Side-chain replacements in a nanobody against a DUF6916 protein

The target is a DUF6916 domain-containing protein from the Telluria group.

Target sequence: MSTVVSYFQARLGAEFLIAGSALSLVLTEVQPTANPCAFALTFQGPATPELEQQTIILERNGDDAIAIFIVPAGCNSAGMLYHAVFNN

Starting nanobody, numbered sequentially like the target: ELQLVESGGGLVQAGGSLTVSCAASGFTSSIEVMGWSRQAPGKERELVAAITRNGVTYYADTVKGRFTISRDNAKNTLYLQMNSLKPEDTAMYYCAARLNPQIFSLRSDFDYWGQGTQVTVSG

All structures here are computer models, and the outcomes drawn from them are predictions rather than measurements.

Problem: Val56, in the binder's CDR2 loop, only grazes target Ala19 and the strand from Gln54 to Ile57. How does Val56Ile compare with the starting design, our initial reference?

Solution: It probably outperforms the start, and becomes the reference. Ile56 settles against target Ala19, suggesting that the extra carbon brings a nonpolar surface within reach.

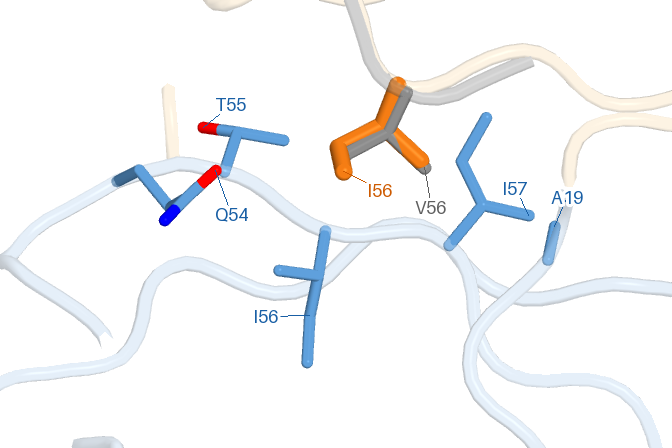
Val56Ile, with the old side chain in gray, the new one in orange, and target Ala19 and Gln54 to Ile57 in blue. Dashes in these pictures mark polar contacts in a single prediction; the discussion ignores those that don't recur across predictions.

Problem: Binder Tyr58, also in CDR2, lies against target Ala19, Ile57, Glu59 and Ala65. Is Tyr58Arg good or bad for binding?

Solution: Very bad, by prediction, so tyrosine stays. Arginine reaches the same residues and forms a salt bridge with Glu59, and contacts even appear elsewhere. These gains do not explain the loss, though a flexible, charged chain may cover this largely nonpolar patch less well than a ring.

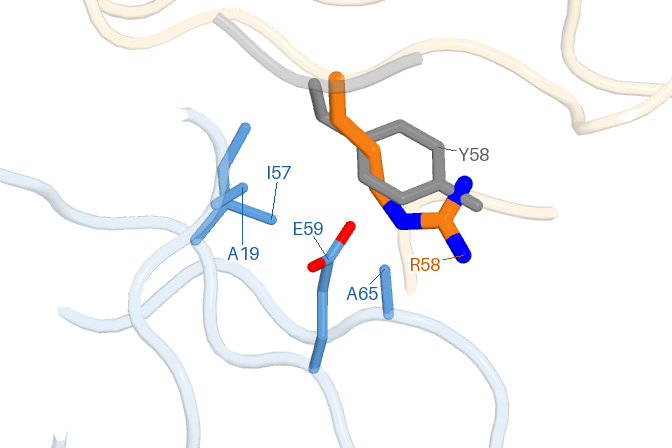
Tyr58Arg beside target Ala19, Ile57, Glu59 and Ala65.

Problem: In the binder's CDR3 loop, Leu106 rests on target Ile57 and Ala65, and its backbone hydrogen-bonds to that of Ala65. What is Leu106Phe likely to do to binding?

Solution: It is predicted to diminish it, and is not kept. Phenylalanine touches target Ile57, Ala65 and Ala67, but the backbone bond disappears. Binder Arg107 also leaves target Asp64, while binder Lys64 gains a salt bridge with target Glu59. The bulky ring may push the loop out of position.

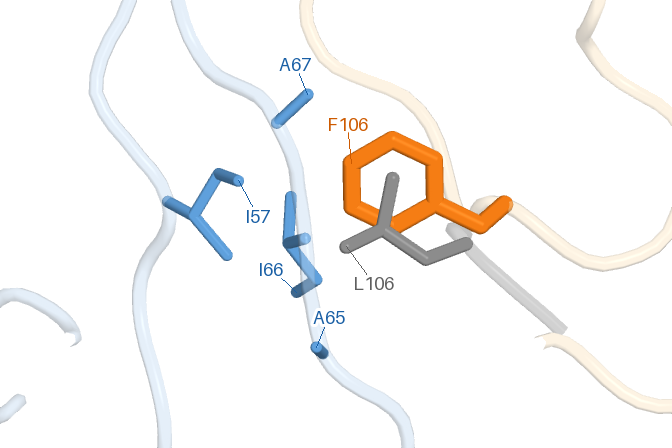
Leu106Phe with target Ile57, Ala65, Ile66 and Ala67.

Problem: In CDR3, binder Ser105 brushes target Asp64 and Ala65, while binder Ser108 has no lasting contact. How does Ser105Arg + Ser108Thr compare with the reference?

Solution: It probably outperforms the reference, and both replacements carry forward. Arg105 only skims target Thr3, Ala65 and Ile66, and Thr108 finds no steady partner. The contacts offer no clear explanation, and this round cannot assign credit to either replacement.

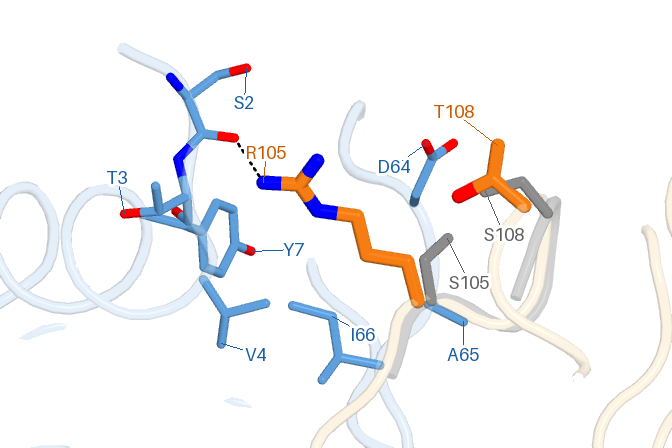
Ser105Arg + Ser108Thr, with target residues including Thr3, Asp64, Ala65 and Ile66.

Problem: Binder Leu106 still sits on target Ile57 and Ala65, with its backbone bond to Ala65. Is Leu106Ile good or bad for binding?

Solution: Bad, according to the prediction, so leucine remains. Isoleucine preserves those contacts, bond included, and adds target Ala67, so no lost contact accounts for the result. Perhaps branching next to the backbone fits this site less comfortably.

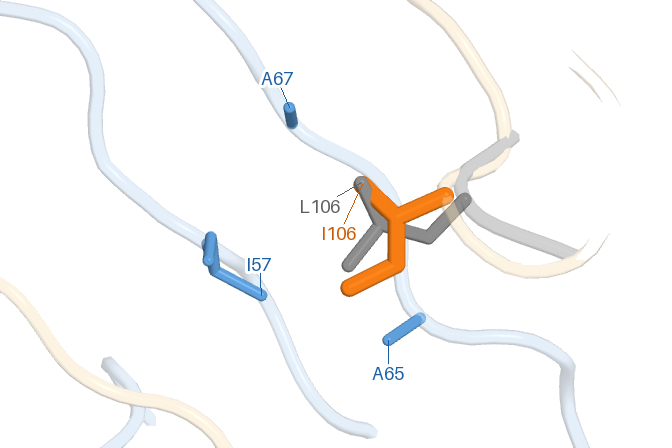
Leu106Ile near target Ile57, Ala65 and Ala67.

Problem: With Arg105 and Thr108 now in the binder, what is Leu106Phe likely to do to binding? The leucine again starts against target Ile57 and Ala65.

Solution: The expected effect is weaker binding, and the reference stands. The binder is modelled in a different pose, with Phe106 against target Val4 and Tyr7 and no bond to Ala65. This suggests that the ring is hard to accommodate where leucine sits.

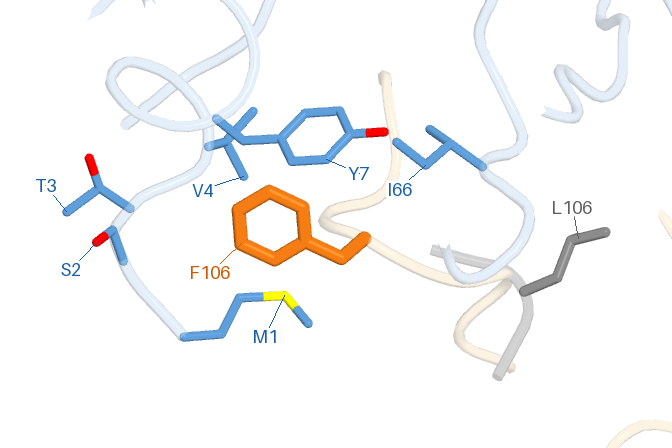
Leu106Phe, with the old binder overlaid on the new pose and target residues including Val4, Tyr7 and Ile66.

Problem: Binder Phe104, in CDR3, touches target Ala67 and shares a backbone hydrogen bond with it. How does Phe104Met fare against the reference?

Solution: It probably does better, and becomes the new reference. Methionine keeps both interactions with Ala67. Binder Gln102 gains a backbone bond with target Phe69 and contact with target Phe86, and binder Ile56 reaches target Ile57. In exchange, binder Pro101 leaves Phe69, and binder Asn54 loses a hydrogen bond to target Glu52. A slimmer, more flexible side chain may let CDR3 align better along the target strand.

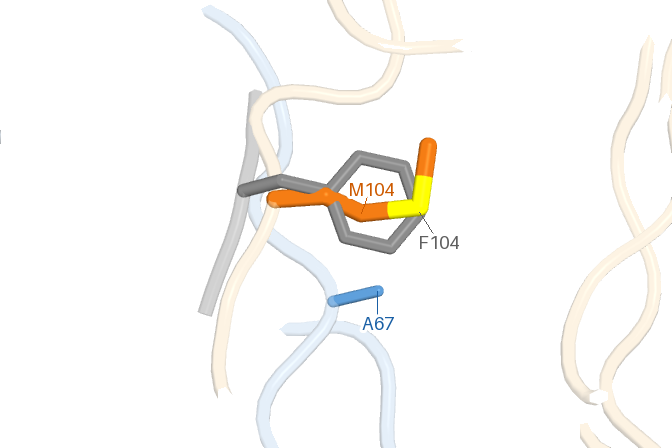
Phe104Met next to target Ala67.

Problem: The ring of binder Tyr58 covers target Ala19, Ile57, Glu59 and Ala65. Good or bad for binding: Tyr58Val?

Solution: Predicted to be bad, so it is dropped. Valine retains Ala19, Ile57 and Glu59 but misses Ala65, and binder Asn54 loses touch with target Gln54. Being nonpolar is apparently insufficient when the side chain is too short to span the patch.

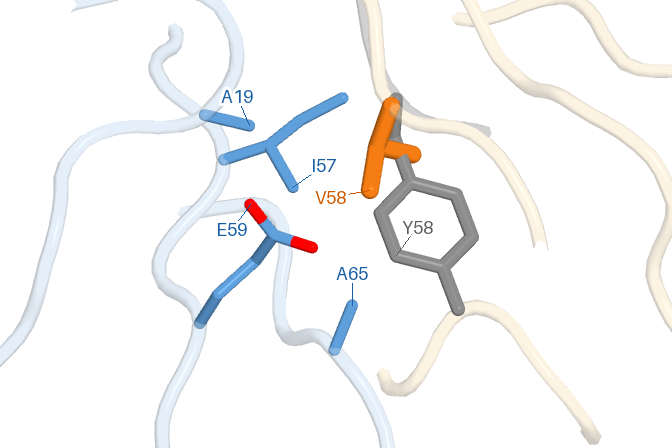
Tyr58Val with target Ala19, Ile57, Glu59 and Ala65.

Problem: In the current reference, binder Arg105 hydrogen-bonds to target Thr3. What is Arg105Thr likely to do to binding?

Solution: Little or nothing is predicted to change, and arginine is retained. Threonine gives up the bond and leans on target Asp64. Either the new contact compensates or the bond contributes little.

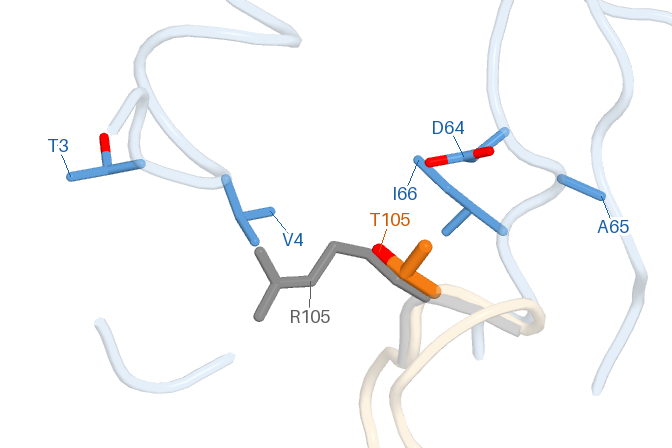
Arg105Thr among target Thr3, Val4, Asp64, Ala65 and Ile66.

Problem: Binder Tyr58 contacts target Glu59 as well as the nonpolar Ala19, Ile57 and Ala65. How does Tyr58Asp compare with the reference?

Solution: It probably underperforms the reference, which is unchanged. Aspartate still touches Ala19 and Ile57, but loses Ala65 and puts a negative charge near Glu59. Binder Asn54 also parts from target Gln54. Reduced coverage and charge repulsion are both plausible costs.

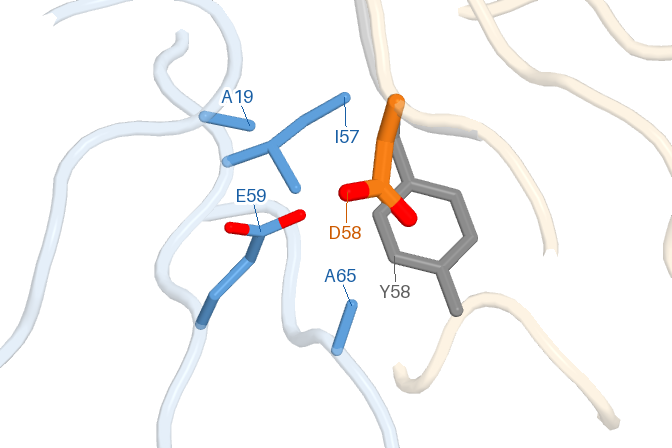
Tyr58Asp beside target Ala19, Ile57, Glu59 and Ala65.

Problem: Binder Arg105 offers a hydrogen bond to target Thr3. Is the aromatic replacement Arg105Tyr good or bad for binding?

Solution: Neither, as computed, so the reference holds. Tyrosine lies against target Asp64 and Ile66 in place of bonding to Thr3. Such different side chains faring alike suggests a permissive position.

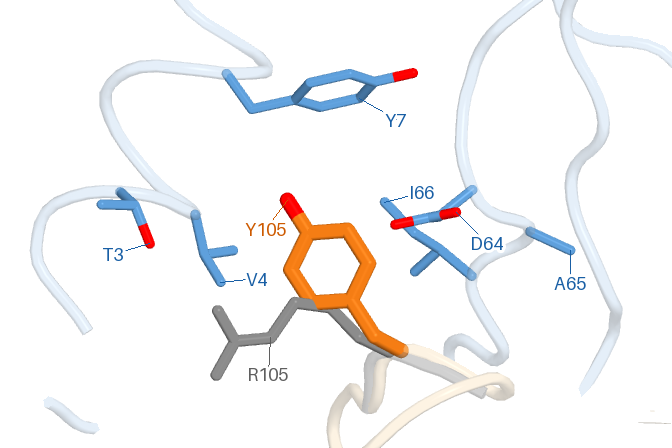
Arg105Tyr with target residues including Thr3, Tyr7, Asp64 and Ile66.

Problem: Binder Leu106 meets target Ile57 and Ala65 and pairs its backbone with Ala65. What is Leu106Asp likely to do to binding?

Solution: It is predicted to diminish it greatly, and is discarded. Asp106 makes no lasting target contact. Binder Glu32 and Ile56 lose their packing against target Thr55 and Ile57 respectively, and binder Gln102 loses its bond to target Phe69, although binder Asn54 and Pro101 regain target Glu52 and Phe69. Burying a charge on nonpolar surface is costly, which may dislodge this residue and disturb the wider interface.

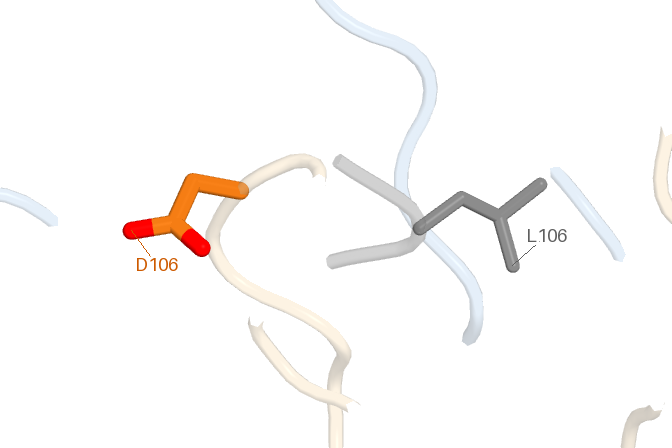
Leu106Asp, with the old binder overlaid on the new pose and no target residue near enough to draw.

Problem: Binder Tyr58 spans target Ala19, Ile57, Glu59 and Ala65. How does Tyr58Trp measure up to the reference?

Solution: It probably matches the reference, which keeps tyrosine. Tryptophan covers the same residues and adds a hydrogen bond to Glu59. Set beside arginine, valine and aspartate, this suggests that a broad aromatic face matters more than a polar link to Glu59.

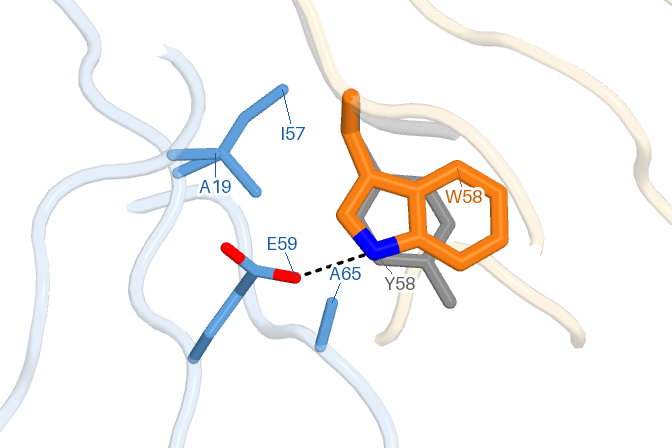
Tyr58Trp against target Ala19, Ile57, Glu59 and Ala65.

Problem: Binder Ile103, in CDR3, nestles among target Val4, Phe8, Ile66, Ile68 and Phe86. Good or bad for binding: Ile103Met?

Solution: Neither good nor bad in the prediction, and isoleucine stays. Methionine contacts the same residues, so this hydrophobic pocket seems to accept either a branched or an unbranched chain of similar size.

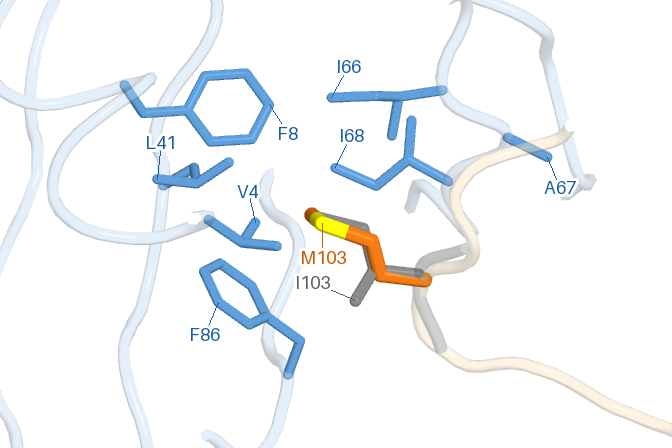
Ile103Met amid target residues including Val4, Phe8, Ile66, Ile68 and Phe86.

Problem: Arg105Ser restores the binder's original serine where arginine bonds to target Thr3. What is it likely to do to binding?

Solution: No real change is expected, and the reference keeps arginine. Serine only grazes target Asp64 and Ala65, while binder Gln102 gains a hydrogen bond to the backbone of target Asn87. Arginine thus looks dispensable in this design, though that does not prove Thr108 caused their earlier joint gain.

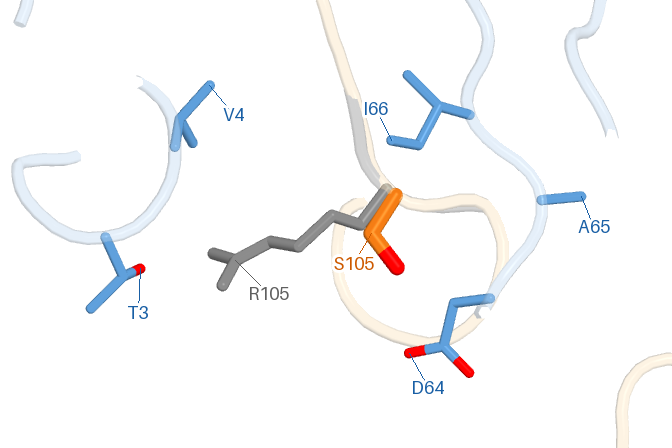
Arg105Ser near target Thr3, Val4, Asp64, Ala65 and Ile66.

Problem: Binder Met104 touches target Ala67 and bonds to its backbone, while binder Arg105 bonds to target Thr3. How does Met104Phe + Arg105Ser compare with the reference?

Solution: It probably underperforms the reference, and neither replacement is adopted. Phe104 keeps the Ala67 interactions, and Ser105 brushes target Asp64 and Ala65. The shifts seen with Phe104Met reverse, so binder Gln102 loses target Phe69 and Phe86, and binder Ile56 loses target Ile57. Since Arg105Ser alone is about neutral, phenylalanine is the likely cause.

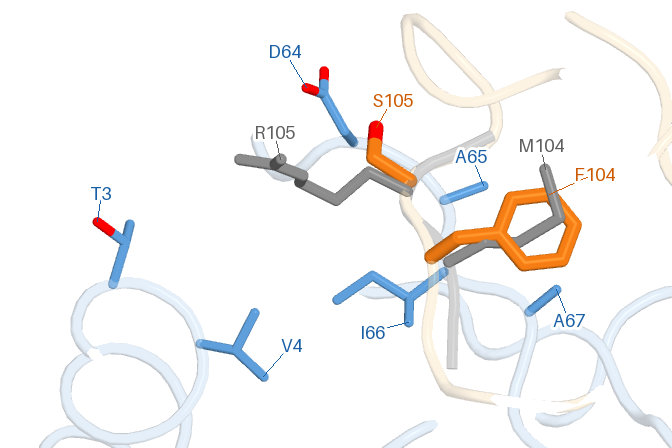
Met104Phe + Arg105Ser with target Thr3, Val4 and Asp64 to Ala67.

The best design overall carries Val56Ile + Phe104Met + Ser105Arg + Ser108Thr. It is predicted to be far better than the start, and its interface is modelled with confidence.

Final sequence: ELQLVESGGGLVQAGGSLTVSCAASGFTSSIEVMGWSRQAPGKERELVAAITRNGITYYADTVKGRFTISRDNAKNTLYLQMNSLKPEDTAMYYCAARLNPQIMRLRTDFDYWGQGTQVTVSG

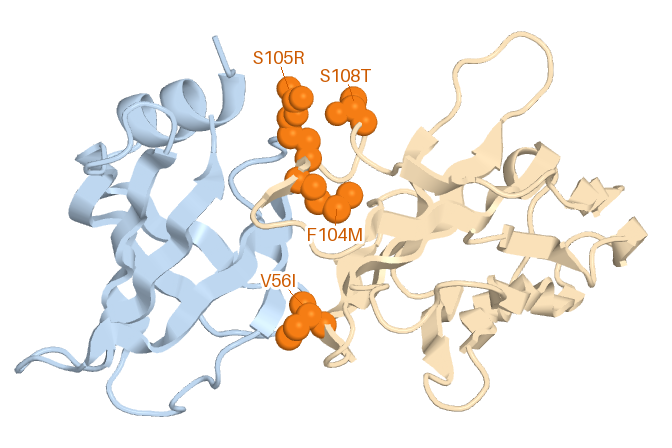
The whole final complex, with the target in pale blue, the binder in pale orange, and side chains that differ from the start as orange spheres.

What, then, does this target want? The predictions favor a CDR3 that runs along its strand, with binder Gln102, Met104 and Leu106 making backbone bonds to target Phe69, Ala67 and Ala65 respectively. They prefer methionine to phenylalanine at binder position 104, leucine to every alternative tried at 106, and accept isoleucine or methionine in the hydrophobic pocket at 103. Position 105 tolerates varied chemistry.

In CDR2, they favor isoleucine over valine at 56 and a large aromatic residue at 58, covering the surface around target Ala19 and Ile57. Binder Glu32 hydrogen-bonds to target Thr55 and binder Arg107 forms a salt bridge with target Asp64, but no round tests their worth. The choices to avoid are small or charged residues at binder position 58, especially arginine, and a ring, a branch next to the backbone or, above all, a negative charge at 106.